Designing a nanobody against the Spt6 SH2 domain

A methionine on one of the target's helices stands out at this site, with several nanobody side chains gathered around it. The target is the SH2 domain of transcription elongation factor Spt6 from Emericella nidulans. All structures here are computed, and every effect on binding is a prediction drawn from them, with nothing measured.

Target sequence: PLFRPFNSTQAVEFLGSQSRGDVVIRPSSKGPDHLAVTWKVADGIFQHIDVLELDKENEFSVGRTLKVGGRFTYSDLDDLIFNHVKAMAKKVDEMMLHEKY

Starting nanobody: QVQLQESGGGLVQAGGSLRLSCAASGSVSSIFPMGWYRQAPGKEREQVAGILINGYTSYADSVKGRFTISRDNDTVYLQMNSLKPEDTAVYYCAALRFSRDGGGEIDEYWGQGTQVTVSS

A model of the two together, with the target as the first chain:
Amino acid sequence: PLFRPFNSTQAVEFLGSQSRGDVVIRPSSKGPDHLAVTWKVADGIFQHIDVLELDKENEFSVGRTLKVGGRFTYSDLDDLIFNHVKAMAKKVDEMMLHEKY
Amino acid sequence: QVQLQESGGGLVQAGGSLRLSCAASGSVSSIFPMGWYRQAPGKEREQVAGILINGYTSYADSVKGRFTISRDNDTVYLQMNSLKPEDTAVYYCAALRFSRDGGGEIDEYWGQGTQVTVSS
């Protein structure tokens, strides 16, 4: 399951026992139109990614347009995870020769 | 912005050793991993070794047991022992840098390369 009602510390603690590449989607401290993705890059190494939600139908829905880093736009969370987070993970895996890390 | 500068290349006889250095400067606080690549004339660039800040290292099969990657702060080293003519190539340092403050981007940086020539 991707979404958890965690803060950043709880997300890191949860992911500590999980596999490299795993993510948690969680509330953002930046407000109700933001989500955060916490990604386990490697043992002891985590990244927190801010996601701006646009075009929400109501305050309880996920936005229909998701923005990362000001330059990247995705249509839903699956699109963002597969095409943004996994793309970054692939770059790390390649540099580490697809070895365990 | 990150700048990578390689040094330590040169001419060496087969069986000899060289130590390459890659100094990273600029906005270095979020660099991981770093690694070494090489490209021989007429061949595609290939990865040689990689290192993460958590201490994990990786090596191409062709260099295992002969090369050792290590890191001291923002400088990465490649100790190359038992060199063979087949190791002749331009060696490049590379690094990945993650944006700070939740920016969610990864940037790739390369050095200009250092020539290693192994004579038989």

Numbering runs sequentially along each chain and follows no antibody scheme. The methionine, target M95, meets binder P33, Y37, Q47 and L96. The binder's CDR2 covers target I45, M96 and the loop beyond M96, while CDR3 reaches target W39, D50, G69, M88 and K91.

The first design changes A to V at position 95 and F to S at position 98, both in CDR3, and is predicted to bind worse. Either residue at 95 only grazes target M95. Binder F98 rests against target W39 and Q47, whereas serine hardly reaches Q47, and CDR3 loses backbone hydrogen bonds to target G69 and H84. The missing ring is the likelier cause, though the substitutions are not separated.

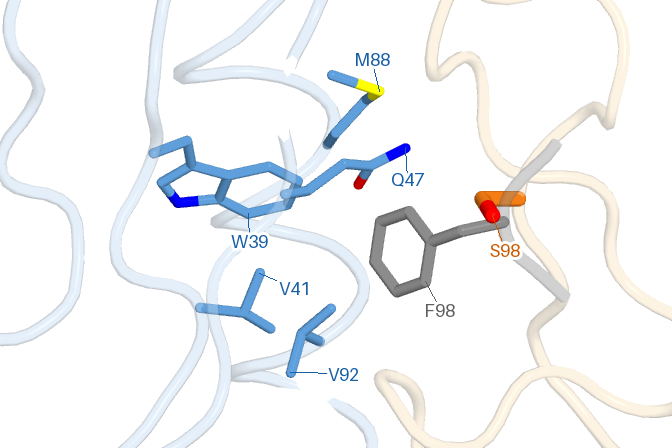
F to S at position 98 near target W39, V41 and Q47, with the old side chain gray, the new one orange and target residues blue. Dashes in these pictures mark polar contacts in a single prediction; a bond that most other predictions lack is treated as absent in the text.

Changing G to Q at position 50 and S to D at position 58, in CDR2, makes the modelled interaction much weaker. Glutamine gains packing against target M96 and L97. Binder S58, however, hydrogen bonds to the backbone of target M96 and touches L97 and E99, while aspartate holds no stable contact. Its charge may be unwelcome beside target E99, and glutamine may crowd the site.

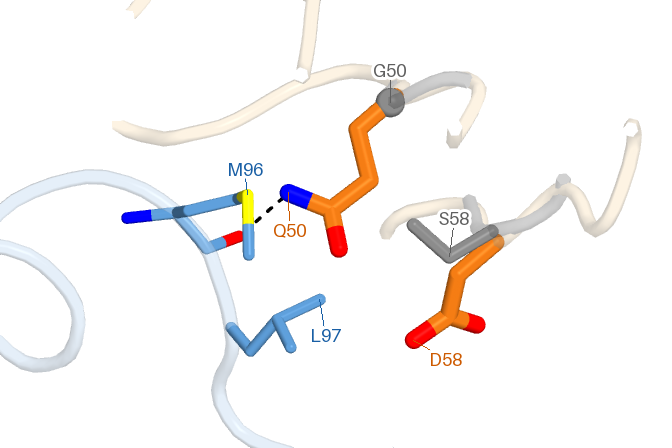
G to Q at position 50 and S to D at position 58 beside target M96 and L97, with the old binder overlaid on the new pose.

With G to R at position 103 and I to L at position 106, predicted binding is improved. In CDR3, arginine keeps glycine's backbone hydrogen bond to target G69, and leucine, like isoleucine, lies against target M88 and K91. These unchanged contacts do not explain the gain. Both substitutions are carried forward.

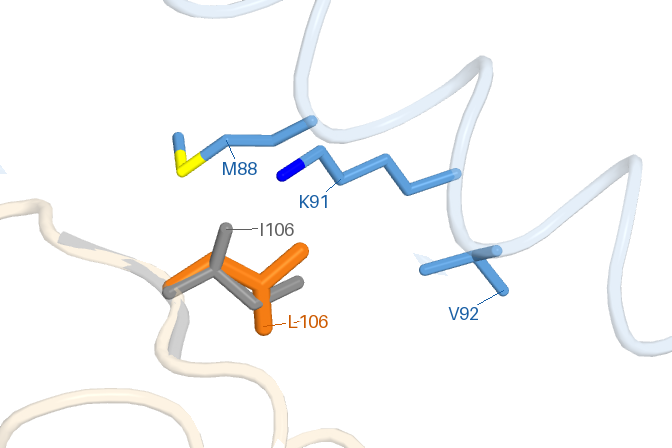
I to L at position 106 beside target M88, K91 and V92.

Adding F to V at position 32 and P to V at position 33, in CDR1, gives a better predicted binder. Binder V32 touches target I45 as phenylalanine does, and V33 retains target M95 and M96 while giving up V92. Compact hydrophobic side chains suit this nonpolar surface, but no new contact accounts for the improvement. Both valines join the best design so far.

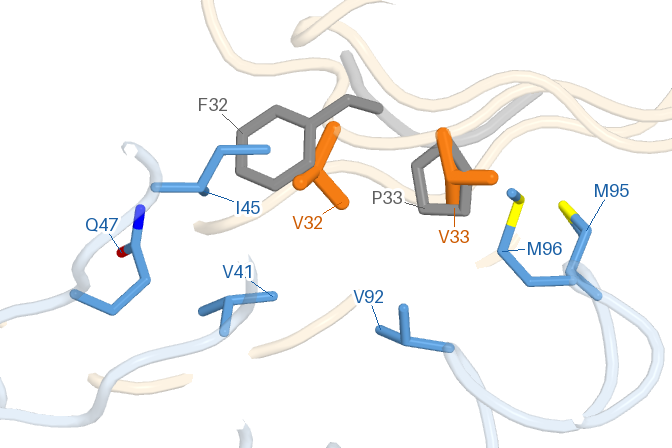
F to V at position 32 and P to V at position 33 near target I45, M95 and M96.

Next come F to E at position 98 and G to D at position 104, and the modelled interface deteriorates sharply. Glutamate keeps target Q47 but loses the ring's contacts with W39 and V41. Although aspartate adds packing on target V68 and G69, its CDR3 neighbours lose their backbone bonds to target D50 and G69. Charge on a hydrophobic patch and the loss of a flexible glycine could both contribute.

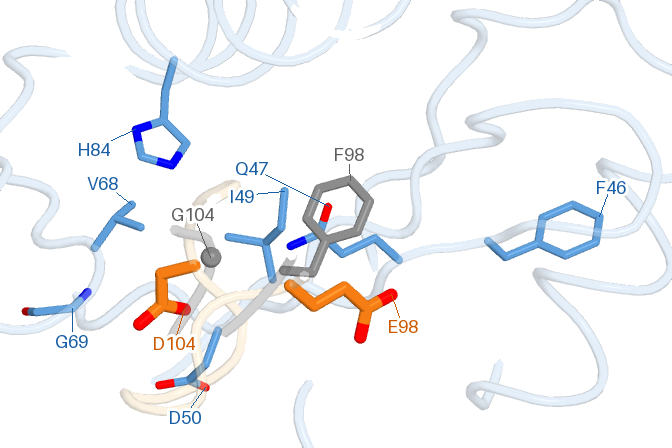
F to E at position 98 and G to D at position 104 with target Q47, D50, V68, G69 and H84.

The design with S to A at position 58 and E to Q at position 108 is predicted to bind far worse. Alanine lacks the hydroxyl that bonds to the backbone of target M96, and it also loses target L97. In CDR3, E108 only brushes target K91 in the best design so far, and glutamine has no lasting partner. Reduced contact at 58 and lost charge attraction at 108 are both plausible costs.

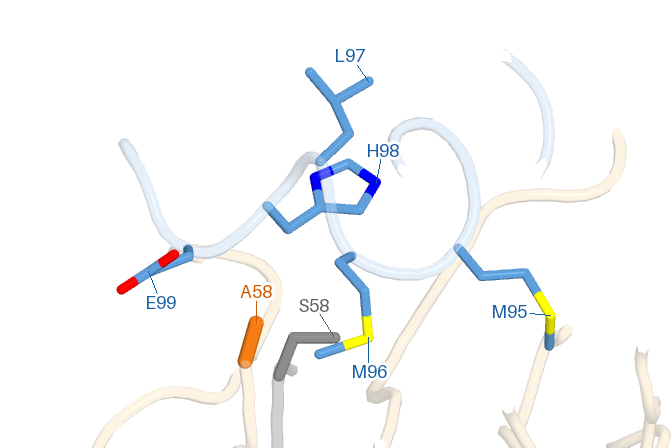
S to A at position 58 beside target M96, L97 and E99.

Predicted binding is greatly reduced by L to W at position 52 together with G to H at position 102. In CDR2, tryptophan trades target Y101 for A42, I45 and V92, while histidine in CDR3 adds target H48 and I49. Meanwhile, binder S58 loses packing on target M96 and L97, and binder E105 loses its salt bridge to target R71. The added bulk seems to gain local contacts by disturbing others.

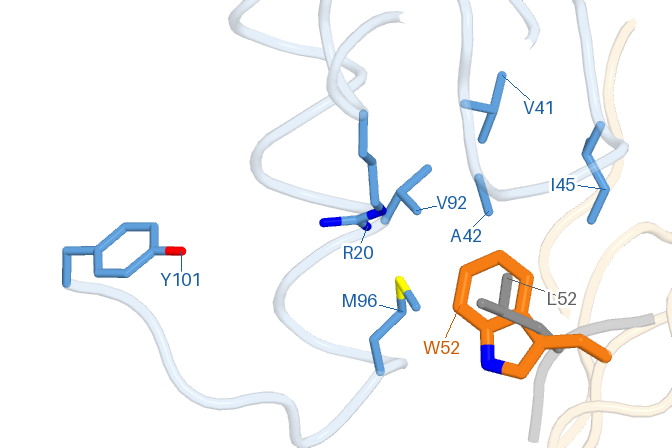
L to W at position 52 among target A42, I45, V92, M96 and Y101.

Pairing N to Q at position 54 with S to D at position 58 yields a poorer predicted binder. Glutamine preserves the CDR2 contacts with target I45 and the backbone of D43. Aspartate loses serine's hydrogen bond and its contact with target E99, and the salt bridge from binder K64 to E99 disappears. Repulsion between the two carboxylates is a reasonable inference.

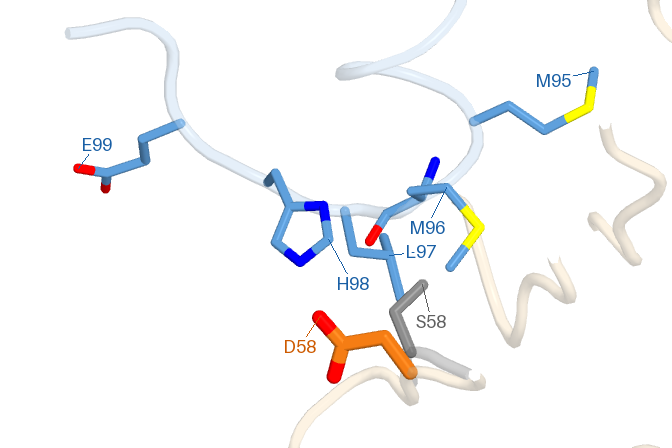
S to D at position 58 near target M96, L97 and E99.

After V to E at position 33 and S to H at position 58, the modelled interaction gets much weaker. The nanobody cannot be placed reliably, so its new contacts are unknown. The earlier pose suggests that glutamate would bring charge against target M95 and M96, and that histidine might be too large for serine's place.

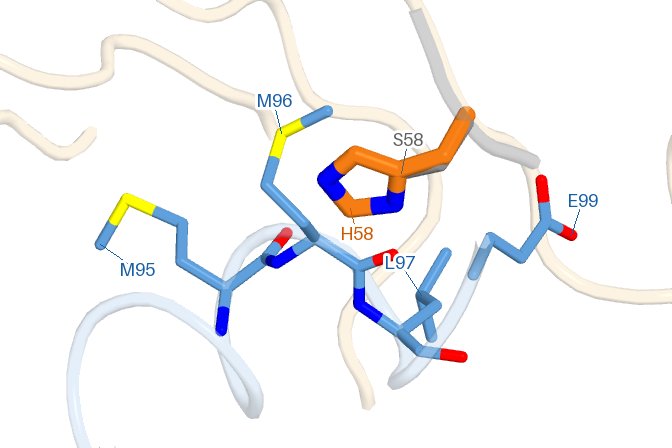
S to H at position 58, overlaid on the earlier design's pose beside target M95, M96, L97 and E99.

A design combining S to G at position 58 with L to E at position 96 is a far poorer predicted binder. Its placement is too uncertain to assign contacts. Glycine removes the side chain that meets target M96, L97 and E99. In CDR3, glutamate replaces a leucine lying against target K91, V92 and M95, where burying a charge is probably costly despite the nearby lysine.

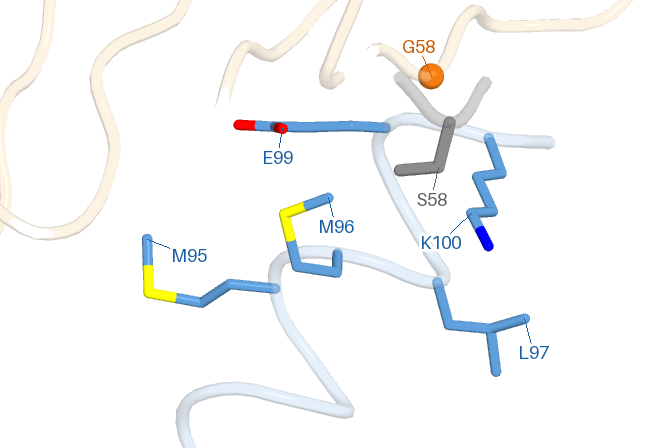
S to G at position 58 with target M96, L97, E99 and K100.

With Y to M at position 56 and D to Y at position 101, predicted binding is essentially unchanged. In CDR2, methionine gives up a hydrogen bond to target D43 and packing on target Y101, but reaches target M96. The new CDR3 tyrosine meets target H48, where aspartate only skims target K30. Gains and losses may cancel, and neither substitution is kept.

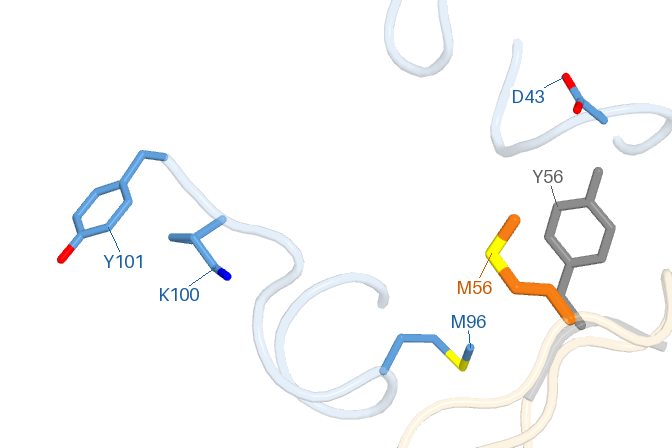
Y to M at position 56 near target D43, M96 and Y101.

Changing L to I at position 52 and L to I at position 96 leaves the modelled interaction about as strong. Binder I52 keeps target M96 and Y101 and adds I45, while binder I96 retains target K91, V92 and M95. Both sites appear to accept a differently branched hydrophobic residue of equal size. The leucines stay.

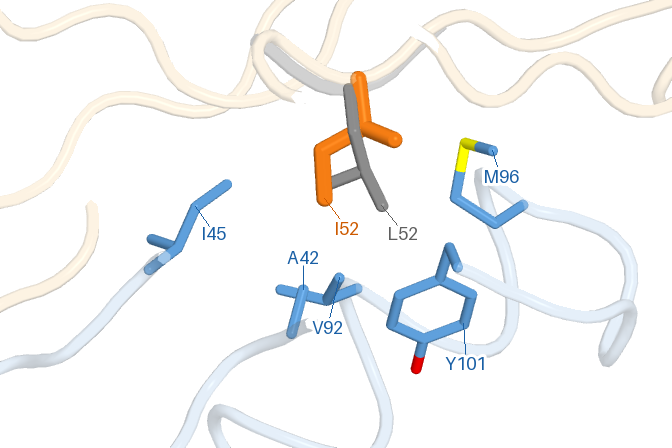
L to I at position 52 beside target I45, M96 and Y101.

The substitutions G to Y at position 35 and Y to L at position 59 make the modelled interface deteriorate severely. No dependable pose emerges. Beforehand, G35 in CDR1 lies just within reach of target M95, and Y59 in CDR2 grazes target L97 and E99. There may be no room for a ring at 35, though the change at 59 could also matter.

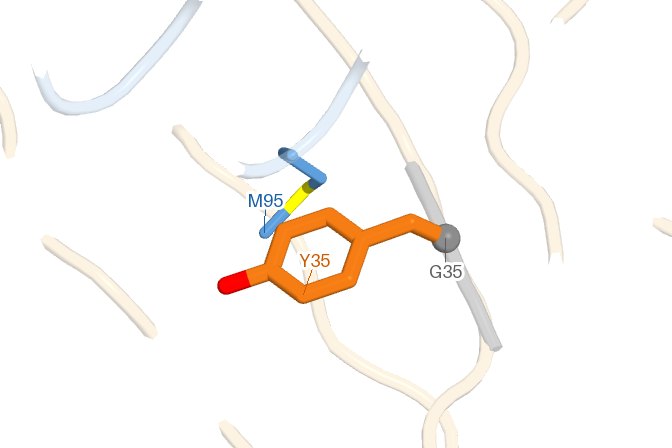
G to Y at position 35, overlaid on the earlier design's pose near target M95.

The design carrying S to V at position 58 and A to V at position 94 is predicted to bind about equally well and is not retained. Binder V58 loses the hydrogen bond but still contacts target M96, L97 and E99, and V94 in CDR3 closes onto target M95. The bond at 58 therefore seems dispensable here, perhaps because valine preserves the packing or because V94 compensates.

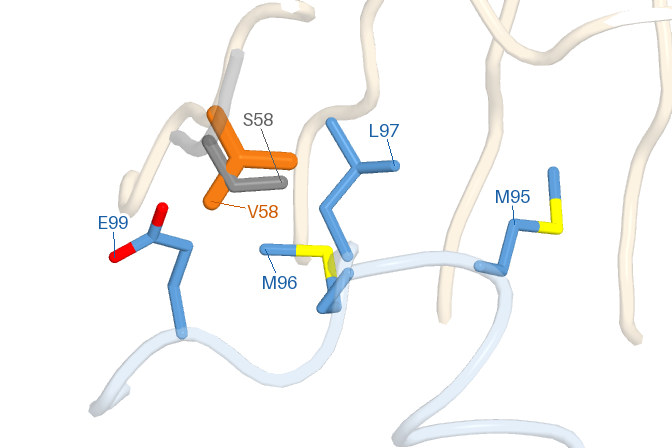
S to V at position 58 against target M96, L97 and E99.

Predicted binding holds steady with S to T at position 58 and Y to F at position 59. Threonine's hydroxyl keeps the bond to the backbone of target M96, and serine's packing partners remain. Phenylalanine, like tyrosine, is marginal to the interface. These conservative substitutions appear tolerated, but they are not carried forward.

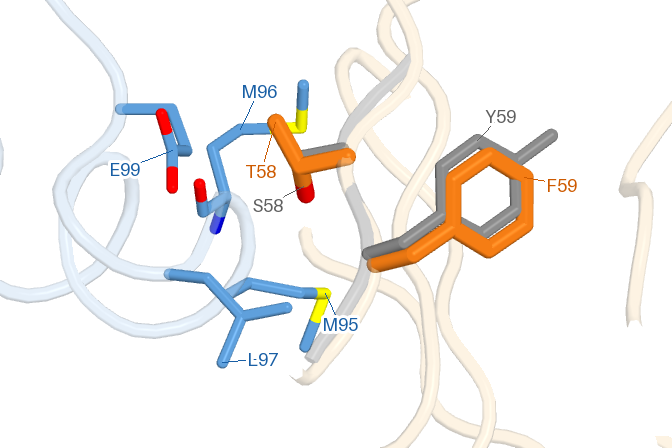
S to T at position 58 and Y to F at position 59 near target M96, L97 and E99.

Introducing G to K at position 50 and Y to R at position 59 weakens the modelled interaction greatly. Lysine touches target M95 and bonds to the backbone of V92 and D93, while arginine finds no stable partner. Binder V33, Q47 and L52 lose target M96, L97 and Y101, respectively. As with glutamine, a long side chain at 50 may displace its neighbours.

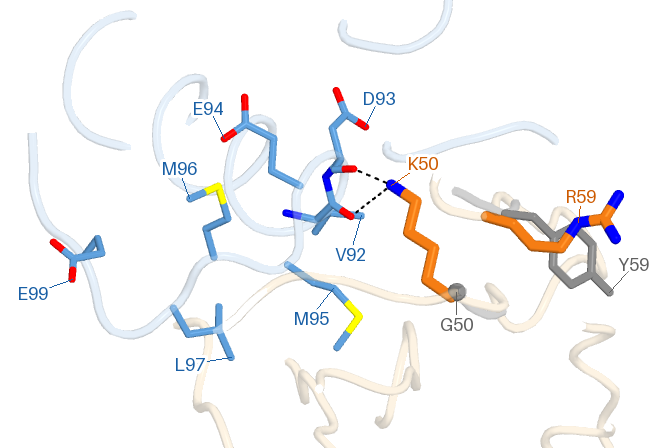
G to K at position 50 and Y to R at position 59 with target V92, D93, M95 and L97.

With L to V at position 106 and D to Y at position 107, the modelled interface is about as good as before. Valine still meets target M88 and K91, and tyrosine loses only aspartate's glancing contact with target R71. Binder R103 loses its backbone bond to target G69 while binder F98 gains target V92, possibly an even exchange. Neither substitution is kept.

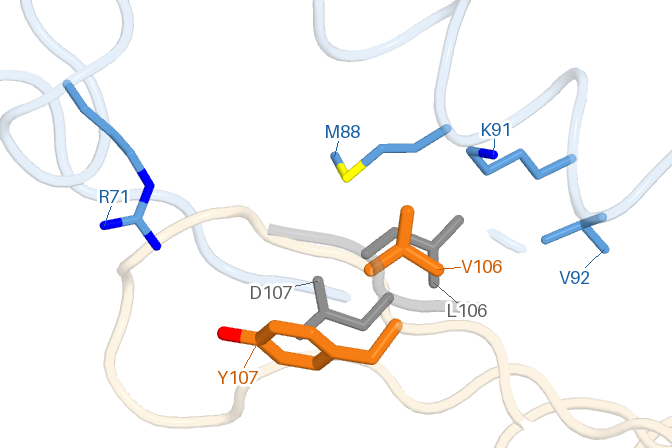
L to V at position 106 and D to Y at position 107 near target R71, M88 and K91.

The best design overall carries V32, V33, R103 and L106. It is predicted to bind better than the starting nanobody, and its interface is modelled with confidence.

Final sequence: QVQLQESGGGLVQAGGSLRLSCAASGSVSSIVVMGWYRQAPGKEREQVAGILINGYTSYADSVKGRFTISRDNDTVYLQMNSLKPEDTAVYYCAALRFSRDGRGELDEYWGQGTQVTVSS

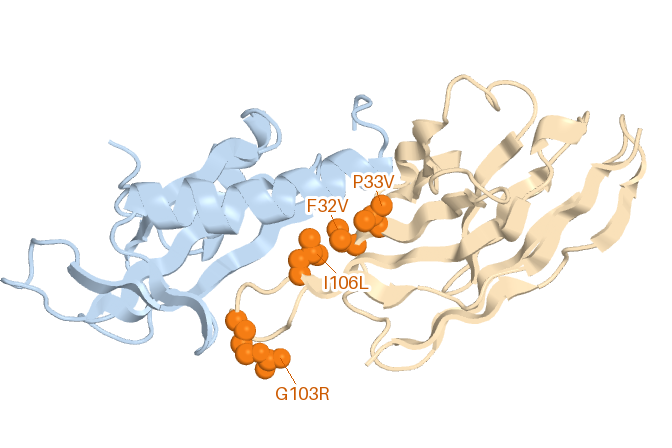
The whole final complex, with the target pale blue, the binder pale orange and side chains that differ from the start as orange spheres.

The predictions favor hydrophobic cover over the target helix bearing M88, V92, M95 and M96, supplied by binder V33, Y37, L52, L96 and L106. Similar aliphatic residues are tolerated at 52, 96 and 106. They also favor binder V32 against target I45 and the ring of F98 against target W39 and V41, although the retained substitutions come in pairs and none earns individual credit.

At binder position 58, the predictions favor a small neutral side chain that reaches target M96, L97 and E99: serine, threonine or, alongside V94, valine. Around this core lie hydrogen bonds from binder N54 and Y56 to target D43, CDR3 backbone bonds to target D50, G69 and H84, and salt bridges from binder K64 and E105 to target E99 and R71. With the caution that paired substitutions require, the predictions argue against bulky or charged replacements for the binder's glycines at 35, 50, 102 and 104, tryptophan at 52, and acidic side chains at 33, 58, 96 and 98.